# Side-chain replacements in a minibinder against a LuxR-related regulator

The target was a LuxR C-terminal-related transcriptional regulator from Streptosporangiales, possibly a single domain of it. Its site combined helical surfaces with a strand and neighbouring loops. All structures and outcomes here were computed, and none came from an experiment.

Target sequence: MNNRPTVAVVDRCSLYAQSVAAWLRQLGLAATGHHDVSDGVDWNGYDVVVMNVAYPGSAGLVARLAASGGPATIVVGSGERHESVVRCLQAGAAGFVSATESIDSLAAAITETARRGSLGGRRLTSRQTQVLALIAAGRSNREIAVRLGIRLHTVKNHVHAILEKLEAGSRAEAAARFVGAAGLARTAAWSHR

Starting binder sequence: MYDWLIDFLKRVKKRVFLFKKAIKEIKKLIKKIENGDTSEFEGMSPDEIEYKALTEIFKKFFS

The 63-residue binder met the site through helix 1, the following loop and helix 3. Each candidate was built from, and compared with, the best design so far, called the reference. All replacements were in the binder.

## R11->Q, L54->E and F62->W

R11 in helix 1 lay near the like-charged target R177. In helix 3, L54 packed against target V86, L89 and Q90, and F62 against H82, V85 and V86. The candidate was predicted to bind worse and had no reliable pose. Burying a charge at 54 or a larger ring at 62 may have been unfavourable.

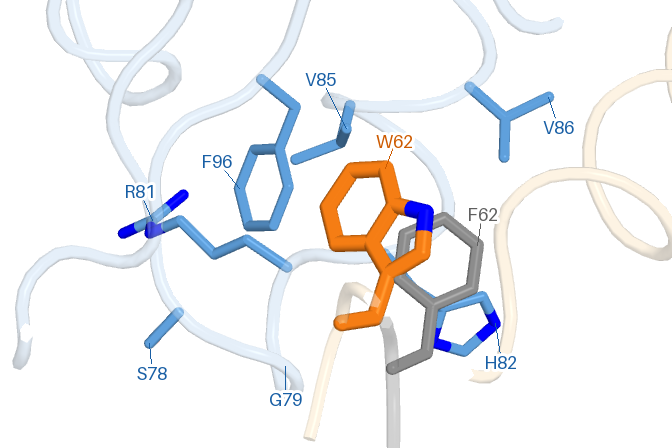
F62->W overlaid on the reference pose near target H82, V85 and V86, with the old side chain gray, the new one orange and target residues blue. In every panel, a dashed line is a polar contact in that particular model; the text goes by what most predictions agree on, which may be fewer bonds.

## F8->V, L18->F and F62->H

F8 in helix 1 rested on target Q90, loop residue L18 on A109 and E112, and F62 on the patch around V85. The modelled interaction got weaker, and placement became uncertain. A more polar ring at 62 may have suited the valines poorly, although the three effects were inseparable.

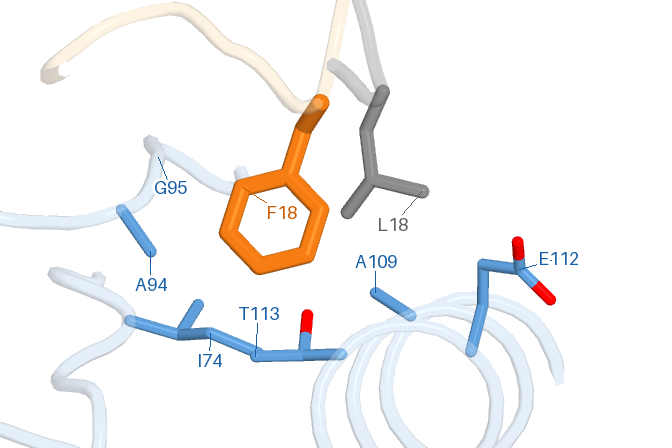
L18->F overlaid on the reference pose near target A109, E112 and T113.

## I33->V and T55->Y

I33 in helix 2 had no lasting target contact, and T55 in helix 3 only grazed target V86. These replacements were expected to enhance affinity, and both were carried forward. V33 remained off the interface, while Y55 packed against target H82 and V86, plausibly covering surface that threonine was too short to reach.

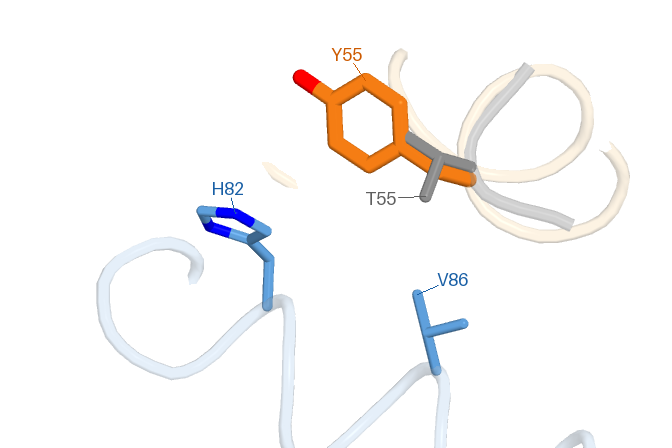
T55->Y beside target H82 and V86.

## R15->A, F17->Y and Y51->K

R15 in helix 1 hydrogen-bonded to the backbone of target L89, G92 and A93. Loop residue F17 lay against target E112 and R116, and Y51 in helix 3 against E83, V86 and R87. The candidate was far less likely to bind, by the model, and no dependable pose emerged. Alanine could not supply arginine's hydrogen bonds, and lysine may have been repelled by target R87.

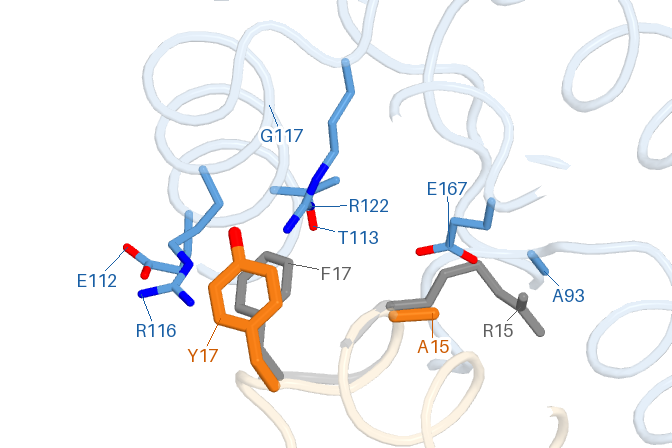
R15->A and F17->Y overlaid on the reference pose near target A93, E112 and R116.

## K14->E, F17->I and L54->I

K14 in helix 1 brushed target R122 and E167, F17 touched E112 and R116, and L54 sat on V86, L89 and Q90. Predicted binding was much worse, with no convincing pose. Glutamate near target E167, or a β-branched side chain at 54, could have been responsible.

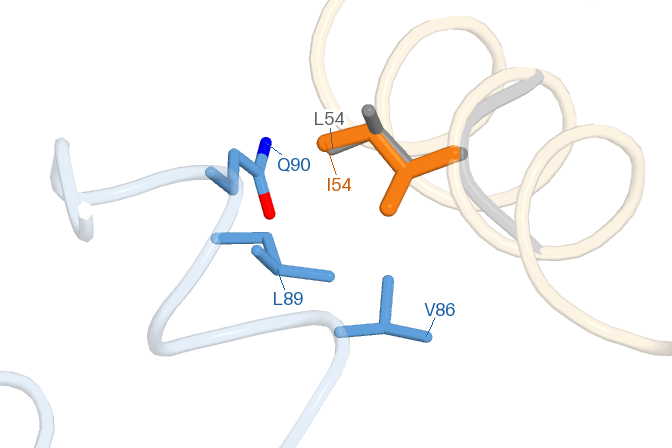
L54->I overlaid on the reference pose near target V86, L89 and Q90.

## F17->P, F19->S and F62->K

F17 contacted target E112 and R116, its loop neighbour F19 covered G95 and F96, and F62 met H82, V85, V86 and F96. The modelled interaction weakened sharply, leaving the pose unresolved. Proline may have constrained the loop, and lysine offered a charge to a largely nonpolar patch.

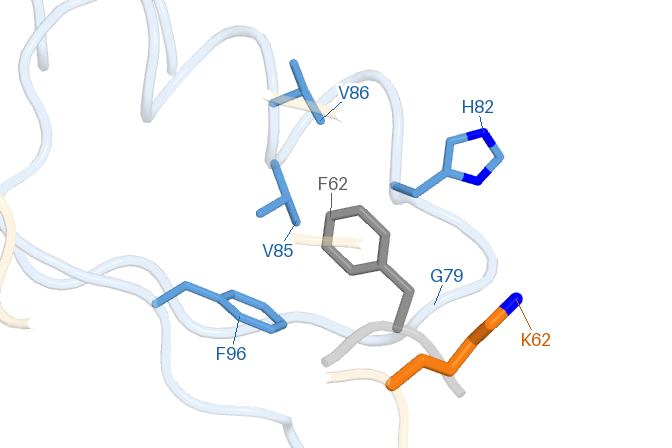
F62->K overlaid on the reference pose near target H82, V85, V86 and F96.

## K13->E, M44->L and F61->E

K13 in helix 1 and M44 in a loop made no persistent target contact, whereas F61 in helix 3 packed against target F96. This candidate was predicted to bind better and became the reference. E13 and L44 stayed off the interface, E61 only skimmed F96, and binder R15 gained packing on target A93 and A94. The contacts did not clearly explain the gain, but the ring at 61 appeared dispensable.

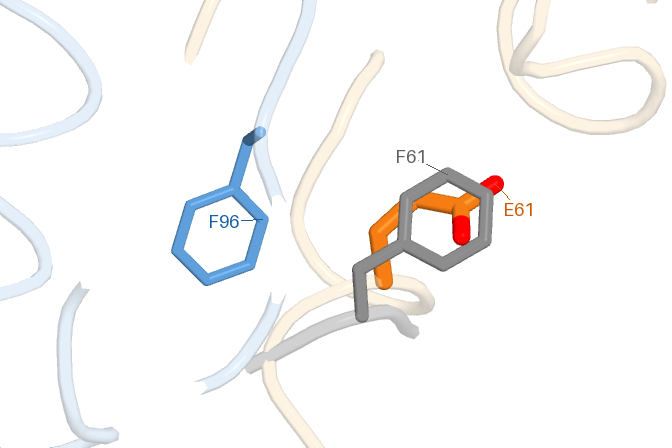
F61->E beside target F96.

## F17->N and F19->S

F17 lay across target E112, T113 and R116, and F19 against G95 and F96. By the model, the candidate was more likely to bind, so both replacements were kept.

The pose shifted. N17 packed on target A94 and formed a backbone-to-backbone hydrogen bond with it, while S19 had no stable contact. Binder R11 left the vicinity of target R177, K14 lost a salt bridge to E167, and R15 stopped packing on A93. Shedding two bulky rings may have let the loop's main chain approach the target. The same serine at 19 had appeared in the preceding proline candidate, so it probably did not explain that loss alone.

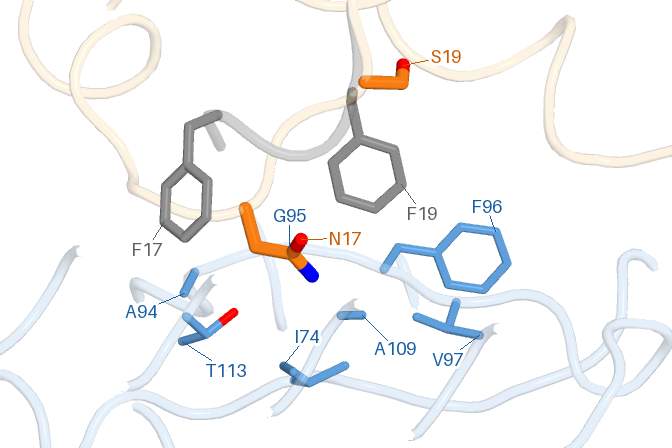
F17->N and F19->S near target A94, G95 and F96, with the old binder overlaid on the new pose.

## R11->L and R15->Y

R11 now touched target E167, while R15 hydrogen-bonded to the backbone of L89 and A93 and packed on G92 and A94. The pair was expected to reduce affinity greatly, and the binder could not be placed reliably. Tyrosine probably could not reproduce arginine's reach to several backbone carbonyls.

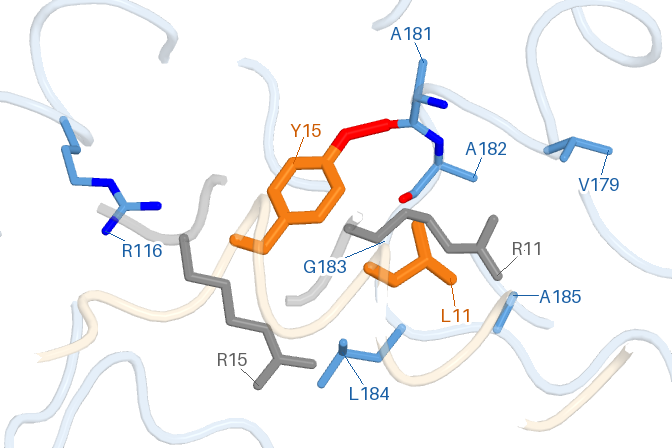
R15->Y and R11->L with target R116 and residues around A181 to A185.

## R11->L, E50->Q and E61->R

R11 contacted target E167. In helix 3, E50 hydrogen-bonded to and packed against target Q90, and E61 rested on F96. The candidate was predicted to bind far worse.

L11 scarcely reached E167, and binder Y55 lost its packing on target V86. However, Q50 kept the Q90 contacts, and R61 retained F96 packing while adding a hydrogen bond to its backbone and a salt bridge to target E101. These changes did not readily explain so large a decline, and showed that extra polar contacts did not guarantee a gain.

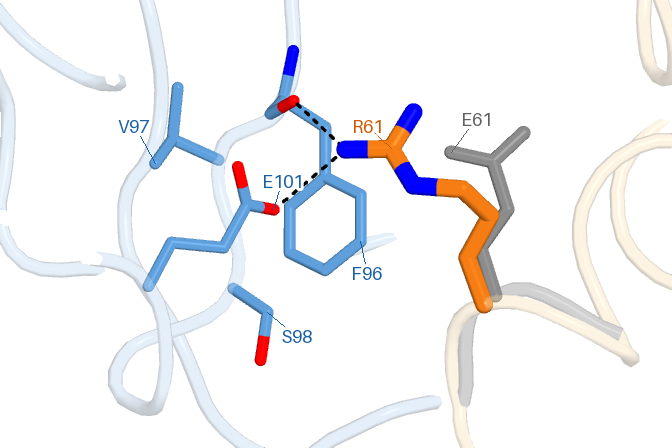
E61->R beside target F96 and E101.

## R15->K and F62->N

R15 bonded to the backbone of target L89 and A93, and F62 covered H82, V85, V86 and F96. The modelled interaction became much weaker.

In a shifted pose, K15 packed on L89 and A94 but hydrogen-bonded only to A93, and N62 made no lasting contact. Binder V16 took over the A94 backbone bond from N17 and gained packing on target A109 and E112, while Y55 left V86. Lysine's lesser hydrogen-bonding reach and the uncovered nonpolar patch probably both mattered.

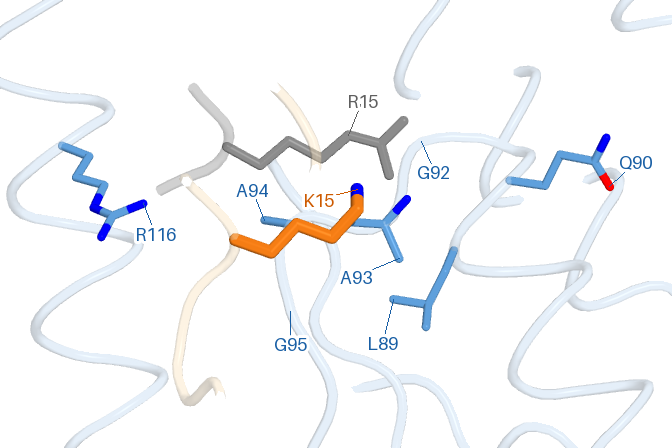
R15->K among target L89, G92, A93 and A94.

## P46->W, Y51->M and F62->T

P46 in helix 3 grazed target R193, Y51 packed on E83 and V86, and F62 occupied its usual patch. The model rated binding far less likely and gave no trustworthy pose. Removing two aromatic rings may have stripped too much packing from the target helix.

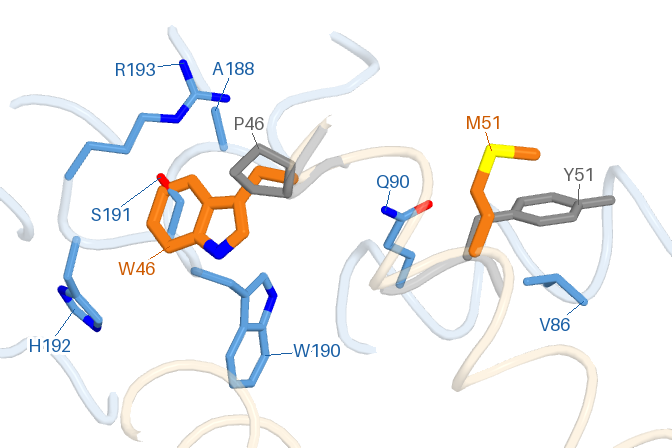
Y51->M and P46->W overlaid on the reference pose near target V86, Q90 and R193.

## V16->F and P46->R

Loop residue V16 packed on target T113 and R116, with a backbone hydrogen bond to the latter, and P46 lightly touched R193. A large drop in affinity was predicted, and the pose was undetermined. Phenylalanine may have crowded the loop, or arginine may have repelled target R193.

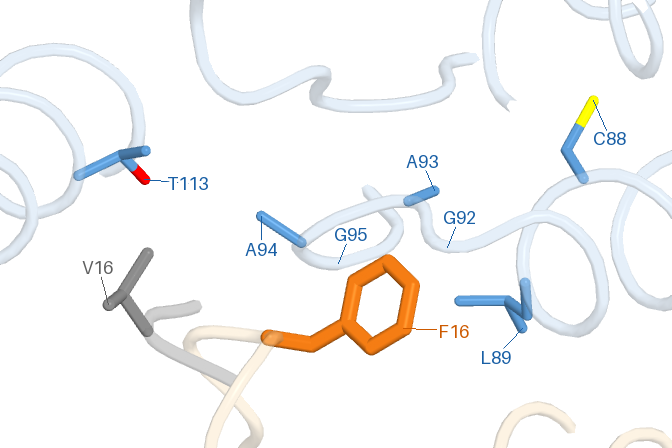
V16->F overlaid on the reference pose near target A93, A94 and T113.

## N35->K, P46->E and A53->S

N35 in helix 2 and A53 in helix 3 had no steady contact, and P46 just reached target R193. The modelled interaction got stronger, and all three replacements entered the reference. None of the new residues touched the target consistently, but binder K14 regained its salt bridge to target E167 as R11 ceased packing there. The benefit was presumably indirect, and its source remained unclear.

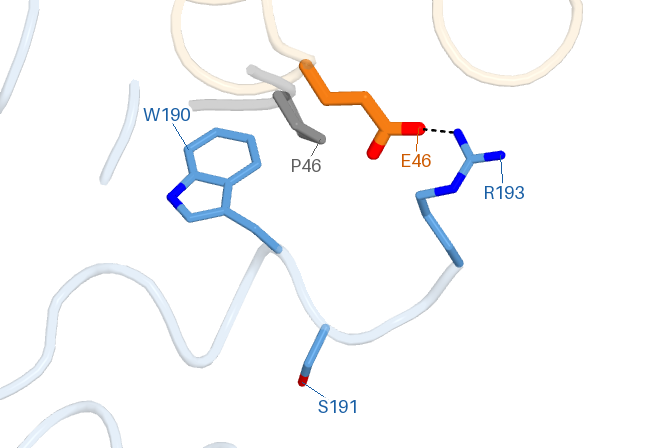
P46->E near target W190, S191 and R193.

## E46->L, E50->D and L54->F

E46 lacked a steady contact, E50 hydrogen-bonded to target Q90, and L54 packed on V86, L89 and Q90. The candidate was predicted to bind much worse, with no credible pose. Aspartate may have fallen short of Q90, and phenylalanine may have overfilled leucine's space.

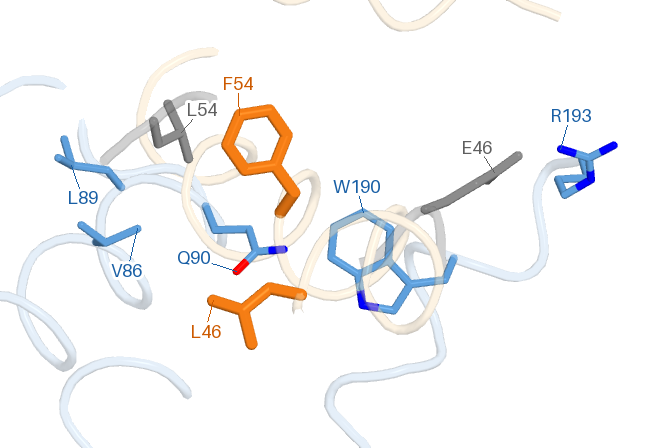
L54->F and E46->L overlaid on the reference pose near target V86, L89, Q90 and R193.

## The resulting design and the target's preferences

The best design carried K13->E, F17->N, F19->S, I33->V, N35->K, M44->L, P46->E, A53->S, T55->Y and F61->E. It was predicted to bind far better than the start, with a confidently modelled interface.

Final binder sequence: MYDWLIDFLKRVEKRVNLSKKAIKEIKKLIKKVEKGDTSEFEGLSEDEIEYKSLYEIFKKEFS

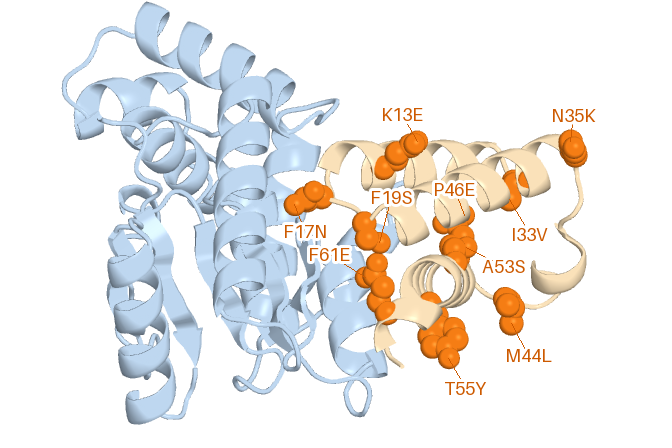
The final complex, with the target pale blue, the binder pale orange and side chains differing from the start as orange spheres.

The predictions favoured a nonpolar and aromatic face on binder helix 3. Y51, L54, Y55, F58 and F62 covered the target helix from H82 to Q90, with F62 also reaching F96. Acidic residues bordered this face: binder D47 paired with target R87, and both D47 and E50 hydrogen-bonded to Q90.

Elsewhere, the predictions favoured arginine at binder position 15, bonding to the backbone of target L89, G92 and A93, and lysine at 14, opposite E167. Compact V16 and N17 allowed main-chain hydrogen bonds to target R116 and A94, respectively, and rings at 17, 19 and 61 were not needed.

The modelled results argued against replacing binder R15, Y51, L54 or F62, even with similar residues, and more tentatively against altering R11 or E50 or enlarging V16. Because every candidate combined replacements, these preferences remained inferences about individual positions.